# Substitutions in a minibinder against an isochorismatase-like domain-containing protein

Target, isochorismatase-like domain-containing protein: MAYYAPQSHLRQEPIRNPHTACALFIDTQNYNCHRDGAIYKKLEGSSRAEDPGVSYFFSRLESVCKPAWVALQTLCRTSGVEVMYTVIQSLTKDGRDRSQDYVISGFHVPPGCWDAQVIDELGPGPDEMVLPKTSSSVFNSTNIDFILRSMGKRHLILAGCVTDQCVAHAVMDACDLGYCVTLLPDATATYSPQRQEAALAAIGGYCRMRTVEQLAEELNKQKTQLPPLTAAAEAAPQDED

Starting minibinder: GMEELLERVKEALAEENPDINEVRDILVEIIKAVLKDGPEIFNPDSPLFKDLKEVQKAISEFLEKN

This is the structural model for those sequences.
Amino acid sequence: MAYYAPQSHLRQEPIRNPHTACALFIDTQNYNCHRDGAIYKKLEGSSRAEDPGVSYFFSRLESVCKPAWVALQTLCRTSGVEVMYTVIQSLTKDGRDRSQDYVISGFHVPPGCWDAQVIDELGPGPDEMVLPKTSSSVFNSTNIDFILRSMGKRHLILAGCVTDQCVAHAVMDACDLGYCVTLLPDATATYSPQRQEAALAAIGGYCRMRTVEQLAEELNKQKTQLPPLTAAAEAAPQDED
Amino acid sequence: GMEELLERVKEALAEENPDINEVRDILVEIIKAVLKDGPEIFNPDSPLFKDLKEVQKAISEFLEKN
Repeated sequence: MAYYAPQSHLRQEPIRNPHTACALFIDTQNYNCHRDGAIYKKLEGSSRAEDPGVSYFFSRLESVCKPAWVALQTLCRTSGVEVMYTVIQSLTKDGRDRSQDYVISGFHVPPGCWDAQVIDELGPGPDEMVLPKTSSSVFNSTNIDFILRSMGKRHLILAGCVTDQCVAHAVMDACDLGYCVTLLPDATATYSPQRQEAALAAIGGYCRMRTVEQLAEELNKQKTQLPPLTAAAEAAPQDED
Repeated sequence: GMEELLERVKEALAEENPDINEVRDILVEIIKAVLKDGPEIFNPDSPLFKDLKEVQKAISEFLEKN
């Protein structure tokens, strides 16, 4: 018996039916993605502008990720791909519902505060879900798996921050739960180029990687294969049931 | 640029029988423009950024109906 199974090409399959896909913007909120976010207030007495990790993160966020996030949101809203957001936010005011990791890390974002809001550049639509979570993986402290299965989603497009923590956890859990995962490297960021590179290398076996532009071209190529909207869920025979 | 692309898609949507393939093709160009020029138009209060959001909604509603 010849043992080689180079089935890795199956992970590279395009999204054939955008109505079975969901784009998830992970923690694209004021707490960590705005210079006035509370996560950075711990650094005010230590010359925040001089922190090379924070400086790198915001340089990448402003020049690469925010344009990619707005482009991805535009693409998904105009392609029938569900758009969802996660935010670091407790359900209780004192944060007693947080994971132990969030307590140890000092991540406390109570309900109703500006830090919990998705950044203005994205501005979630009135019917786009925002899921508060108290864990790194959204799958551990929200009902996202139930929501996604109820909507018939089989494909996840993951963006947001930080690449090697909440994003990486979501990639691995989504893959292990049976979702097809597309990670957008140009739509993710962490606090150093070394961490970004290492994270992408570590998770690459669990997802396919596309730039936002590549995904846009991929979805546009599918336009002649899409049936009328009432039949869109039946366009690809692999997972509509 | 972006202003021209947003104008073009609005004109395409205003036709009596808009061509869905034309709208989708202009959309790809809008995506590329956001990726290239995003830092310049990215201010949420700018008229151009607000126009992008209105166009997103108009295209989404058009594609859902057709």

All structures and binding changes described here were predicted computationally, and none was measured.

## Mutant 1: F49V

The predicted outcome of F49V was a less stable complex than that of the template (the best design so far, here the starting sequence). Phe49, on binder helix 3, had rested against target Val70 and Glu121, whereas valine made no lasting contact, probably because it was too short. The hydrogen bond from binder Lys53 to target Gln73 also disappeared. Phe49 was kept.

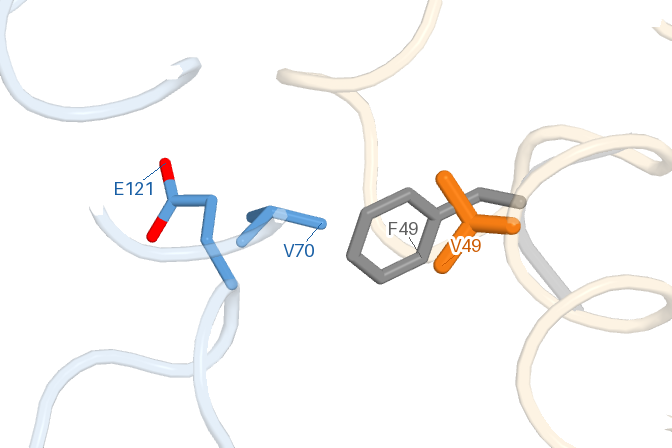
F49V beside target Val70 and Glu121, with the old side chain in gray, the new one in orange and target residues in blue. Only one of the repeated predictions is pictured each time, with dashes for its possible hydrogen bonds; the text follows the consensus of the predictions, so the two can differ.

## Mutant 2: L52S

Applied to the template, L52S was predicted to be highly detrimental to binding. Leu52, on binder helix 3, had only grazed target Val70 and Thr74, and serine had no steady contact. The losses spread to its neighbors: binder Phe49 left target Glu121, and binder Lys53 and Gln56 lost their hydrogen bonds to target Gln73 and Arg77, respectively. Leucine, which was retained, may have helped hold the helix in position.

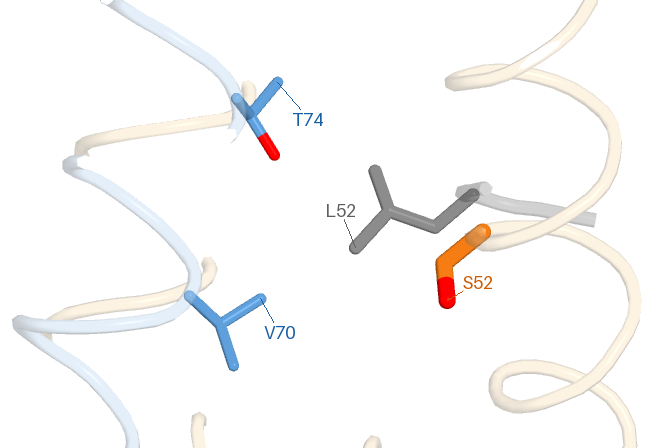
L52S with target Val70 and Thr74.

## Mutant 3: Q56E

In the model, the Q56E mutant engaged the target more strongly than the template did. Gln56, on binder helix 3, had hydrogen-bonded to target Thr74 and Arg77. Glutamate preserved the bond and packing with Thr74, and it lay against Arg77 in a salt bridge. The gain plausibly came from placing a negative charge beside the arginine with little change in shape. Q56E was carried forward.

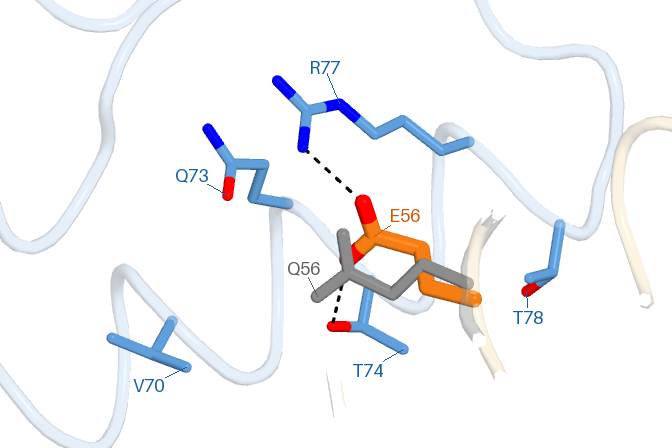
Q56E with target Val70, Gln73, Thr74, Arg77 and Thr78.

## Mutant 4: E40Y

Mutant E40Y behaved in the prediction as a binder roughly equivalent to the template. Neither glutamate nor tyrosine at this position on binder helix 2 held a contact with the target. Nearby, binder Phe42 gained packing against target Glu62, without evident benefit. The substitution was not adopted.

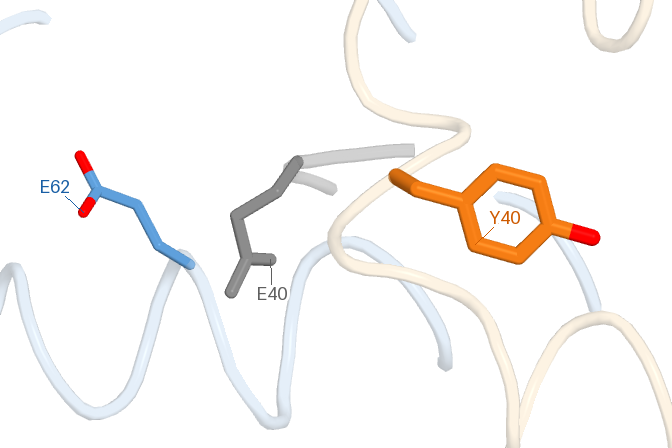
E40Y with target Glu62.

## Mutant 5: E11K

The computed outcome of E11K was a complex of essentially unchanged stability. Position 11 lay on binder helix 1, away from the interface, and neither side chain reached the target. That distance probably explained why even a charge reversal mattered so little. The template kept Glu11.

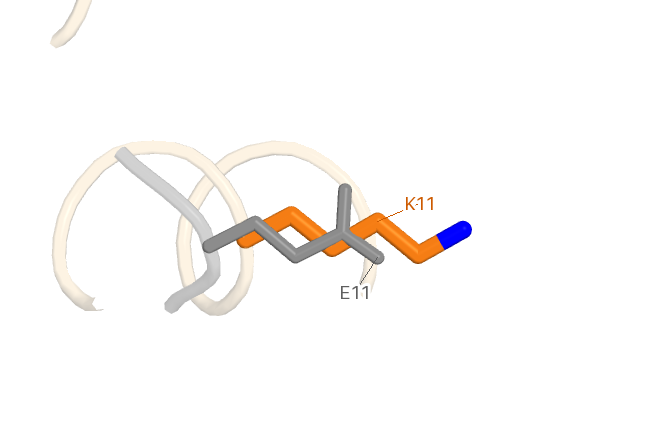
E11K, with no target residue close enough to be drawn.

## Mutant 6: L52K

L52K was predicted to be severely detrimental to binding. Where binder Leu52 had only brushed the target, lysine packed against target Val70 and hydrogen-bonded to Thr74, but it also brought a positive charge close to Arg77. Binder Phe49 lost contact with target Val70, and binder Lys53 lost its bond to target Gln73. Together with L52S, this suggested that a hydrophobic side chain here was worth more than added direct contacts. Leu52 stayed.

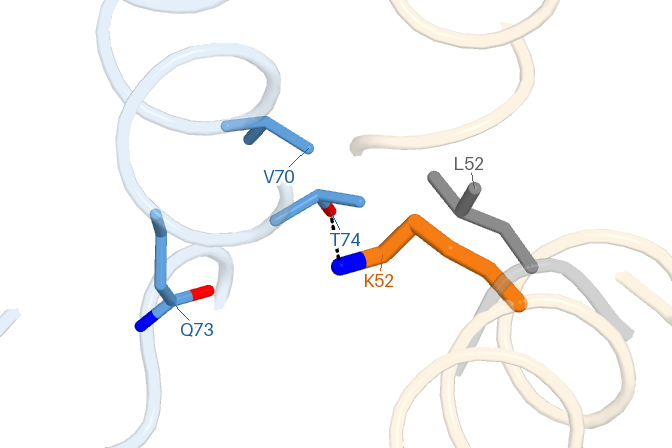
L52K with target Val70, Gln73 and Thr74.

## Mutant 7: P44K

The P44K mutant was modelled as engaging the target about as strongly as the template did. Pro44, in the binder loop between helices 2 and 3, had touched target Asp120 and Glu121. Lysine kept only the Asp120 contact and formed no salt bridge, despite the acidic surroundings. The template was unchanged.

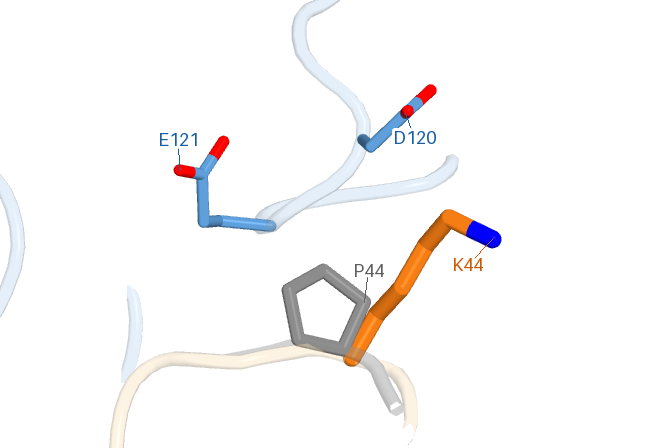
P44K with target Asp120 and Glu121.

## Mutant 8: E56F

Mutant E56F behaved in the model as a badly compromised binder. Phenylalanine still lay against target Thr74, but its uncharged ring could replace neither the hydrogen bond to that residue nor the salt bridge to target Arg77. Contacts on binder helix 2 changed too: Ile31 lost target Thr74 and Ala216, and Val34 traded target Ala71 for Pro67. The bulky ring may have altered how the binder sat. Glu56 was kept.

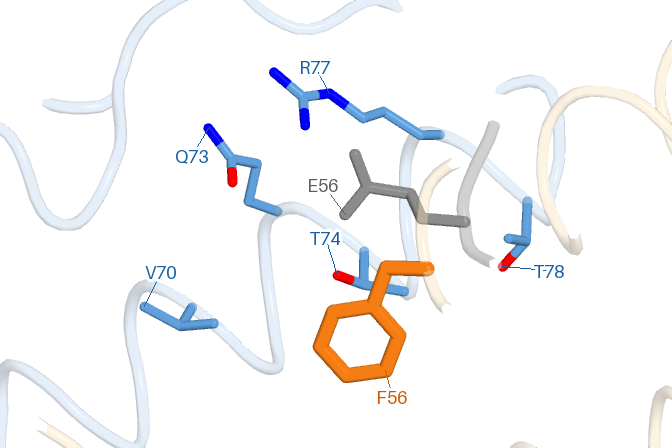
E56F with target Val70, Gln73, Thr74, Arg77 and Thr78.

## Mutant 9: E56V

The predicted outcome of E56V was a destabilized complex. Valine likewise packed against target Thr74 while giving up the hydrogen bond and salt bridge of binder Glu56. Elsewhere, binder Asp25 lost its hydrogen bond to target Asn220, and binder Ile31 came away from target Ala71 and Thr74. With both small and large hydrophobic replacements faring poorly, the missing polar interactions seemed the common cause. The substitution was dropped.

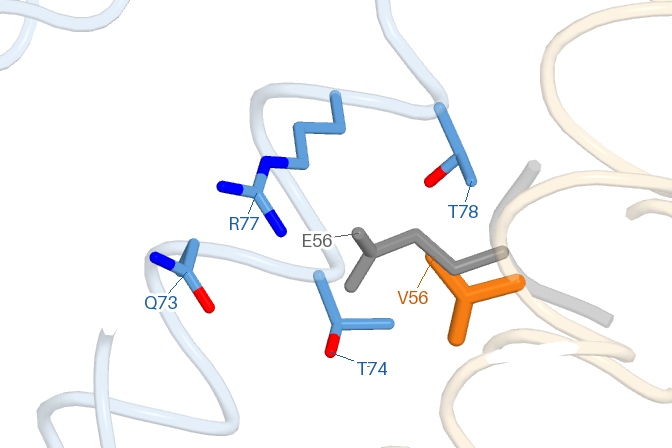
E56V with target Gln73, Thr74, Arg77 and Thr78.

## Mutant 10: S60A

Applied to the template, S60A was predicted to be beneficial for binding. Ser60, on binder helix 3, had hydrogen-bonded to the backbone of target Arg77, whereas alanine only lightly touched target Arg77 and Thr78. These contacts did not explain the gain. Alanine's greater helix propensity, or the lower cost of removing water from a methyl group than from a hydroxyl, may have contributed. S60A joined Q56E in the template.

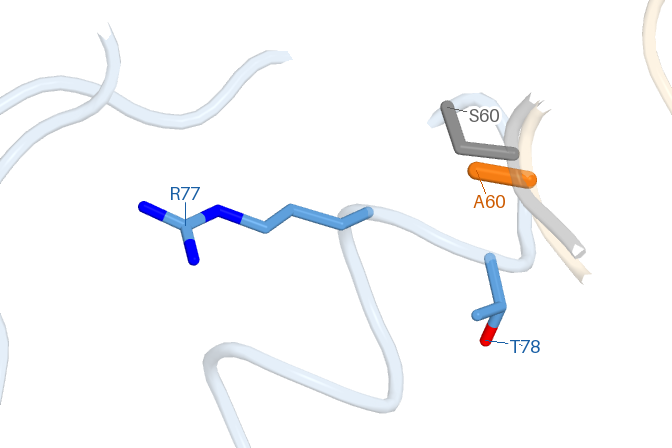
S60A with target Arg77 and Thr78.

## Mutant 11: K53M

The K53M mutant was predicted to engage the target far less strongly than the template did. Lys53, on binder helix 3, had donated a hydrogen bond to target Gln73 while sitting near the like charge of target Arg77. Methionine removed both features and only skimmed target Thr74. The hydrogen bond apparently outweighed any repulsion, and Lys53 was retained.

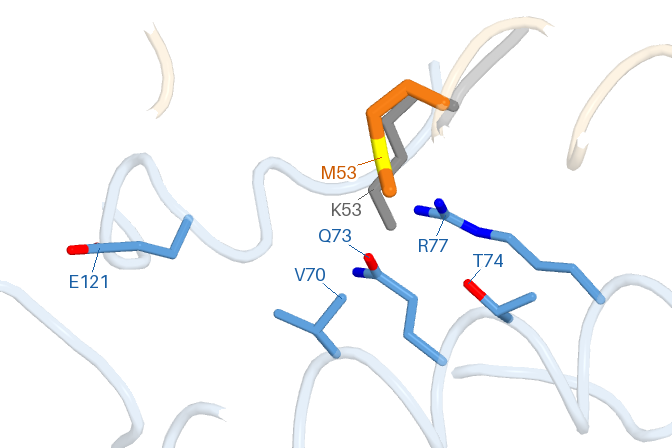
K53M with target Val70, Gln73, Thr74, Arg77 and Glu121.

## Mutant 12: V34I

Mutant V34I behaved computationally much like the template. Val34, on binder helix 2, had packed against target Val70 and Ala71. Isoleucine maintained those contacts and also reached target Pro67. This hydrophobic patch seemed to accommodate the extra carbon without rewarding it, and Val34 stayed.

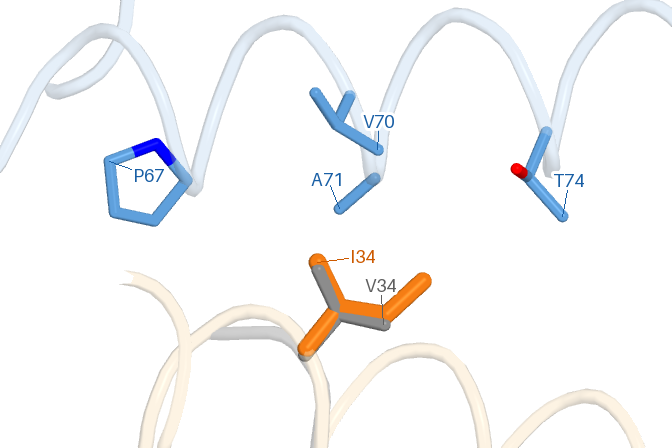
V34I with target Pro67, Val70, Ala71 and Thr74.

## Mutant 13: I31F

The modelled outcome of I31F was a greatly destabilized complex. Ile31, on binder helix 2, had nestled between target helices, touching Ala71, Thr74 and Leu75 on one side and Ala216 on the other. Phenylalanine lost Thr74 and extended to target Val212 and Glu213. Meanwhile, binder Asp25 and Val28 separated from target Asn220, and binder Lys32 from target Glu213, as though the ring had wedged the helix outward. Ile31 was kept.

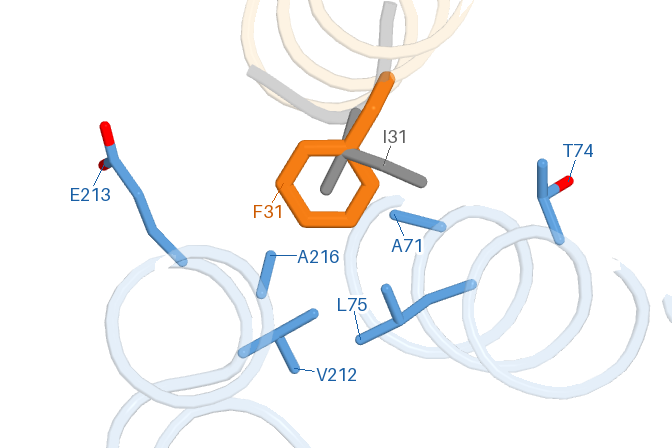
I31F with target Ala71, Thr74, Leu75, Val212, Glu213 and Ala216.

## Mutant 14: K53Y

K53Y was predicted to be strongly detrimental to binding. Tyrosine made only glancing contact with target Arg77 and, despite its hydroxyl, did not reproduce the hydrogen bond from binder Lys53 to target Gln73. Alongside K53M, this suggested that the position needed a donor flexible enough to reach the glutamine. The template was unchanged.

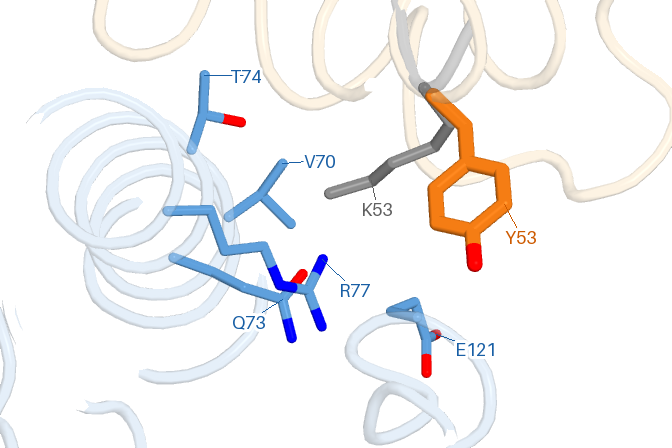
K53Y with target Val70, Gln73, Thr74, Arg77 and Glu121.

## Mutant 15: P44K

Made again, now in the template carrying Ala60, the P44K mutant was computed to engage the target about as strongly as that template did. As before, proline in the binder loop contacted target Asp120 and Glu121, and lysine contacted only Asp120. The contact between this position and Glu121 therefore looked dispensable. Pro44 remained.

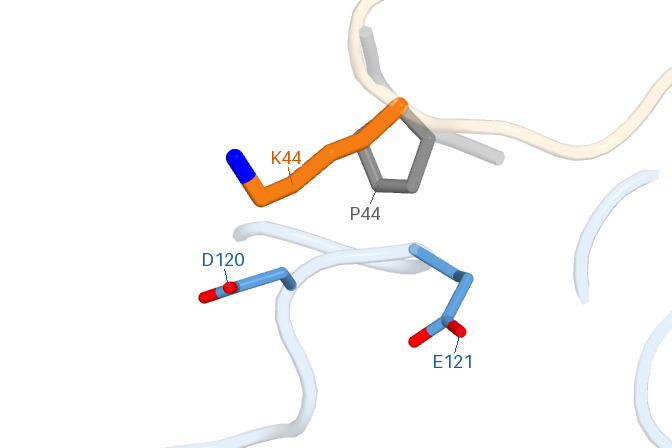
P44K beside target Asp120 and Glu121.

## Mutant 16: F42I

Mutant F42I behaved in the prediction as an improved binder. In the template, Phe42 at the end of binder helix 2 had leaned on target Pro67 and Glu121. Isoleucine kept Pro67, released Glu121 and picked up target Lys66 and Val70, while binder Val34 also gained contact with Pro67. The compact, branched side chain probably fitted this helical surface better than the flat ring. F42I was carried forward.

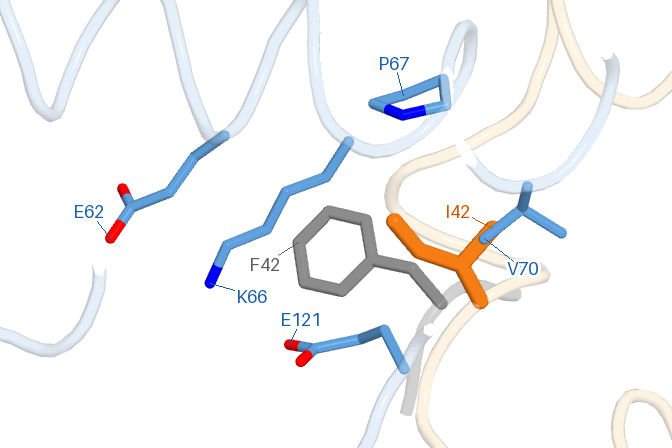
F42I with target Glu62, Lys66, Pro67, Val70 and Glu121.

## Mutant 17: E56P

The predicted outcome of E56P was a much less stable complex. Proline still touched target Thr74 but lacked glutamate's hydrogen bond to it and salt bridge to target Arg77. Binder Ala60 lost contact with target Thr78, and new hydrogen bonds from binder Lys53 to the backbone of target Glu121 and Leu122 did not compensate. Having no backbone amide hydrogen, proline may also have distorted helix 3. Glu56 was retained.

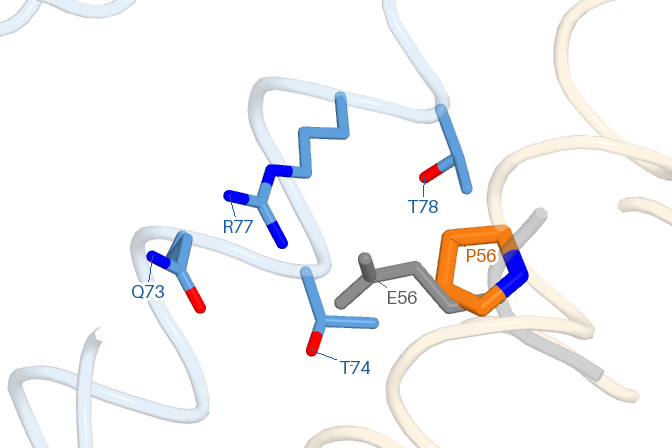
E56P with target Gln73, Thr74, Arg77 and Thr78.

## Final design

The best design combined Q56E, S60A and F42I. It was predicted to bind far better than the starting sequence, and its interface was modelled with confidence.

Final sequence: GMEELLERVKEALAEENPDINEVRDILVEIIKAVLKDGPEIINPDSPLFKDLKEVEKAIAEFLEKN

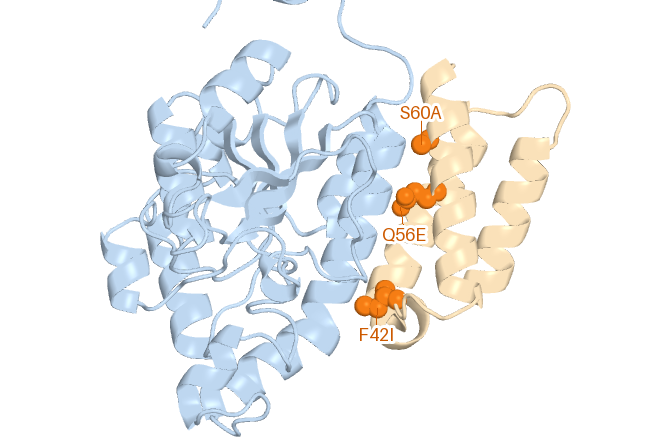
The final complex, with the target in pale blue, the binder in pale orange and the side chains introduced by F42I, Q56E and S60A as orange spheres.

## What the predictions favored

On binder helix 2, the predictions favored aliphatic side chains against the target's helices. Ile31 and Leu35 bridged the surfaces around target Ala71 and Val212 to Ala216, while binder Val34 and Ile42 covered target Pro67 and Val70. Isoleucine served about as well as valine at position 34 and outranked phenylalanine at both 31 and 42. Binder Asp25 hydrogen-bonded to target Asn220, and binder Lys32 formed a salt bridge with target Glu217, although these positions, like Leu35, were never varied.

On binder helix 3, the preferred residues were glutamate at 56 for target Thr74 and Arg77, lysine at 53 for target Gln73, and alanine at 60 against target Thr78. Sizeable hydrophobic side chains at 49 and 52 appeared to support that arrangement. The substitutions tried at binder positions 11, 40 and 44 made little difference.

The predictions argued against an aromatic ring at binder position 31, a smaller residue at 49, a polar or charged one at 52, and loss of the polar interactions at 53 or 56. New contacts at a substituted position were a poor guide when neighboring residues lost theirs.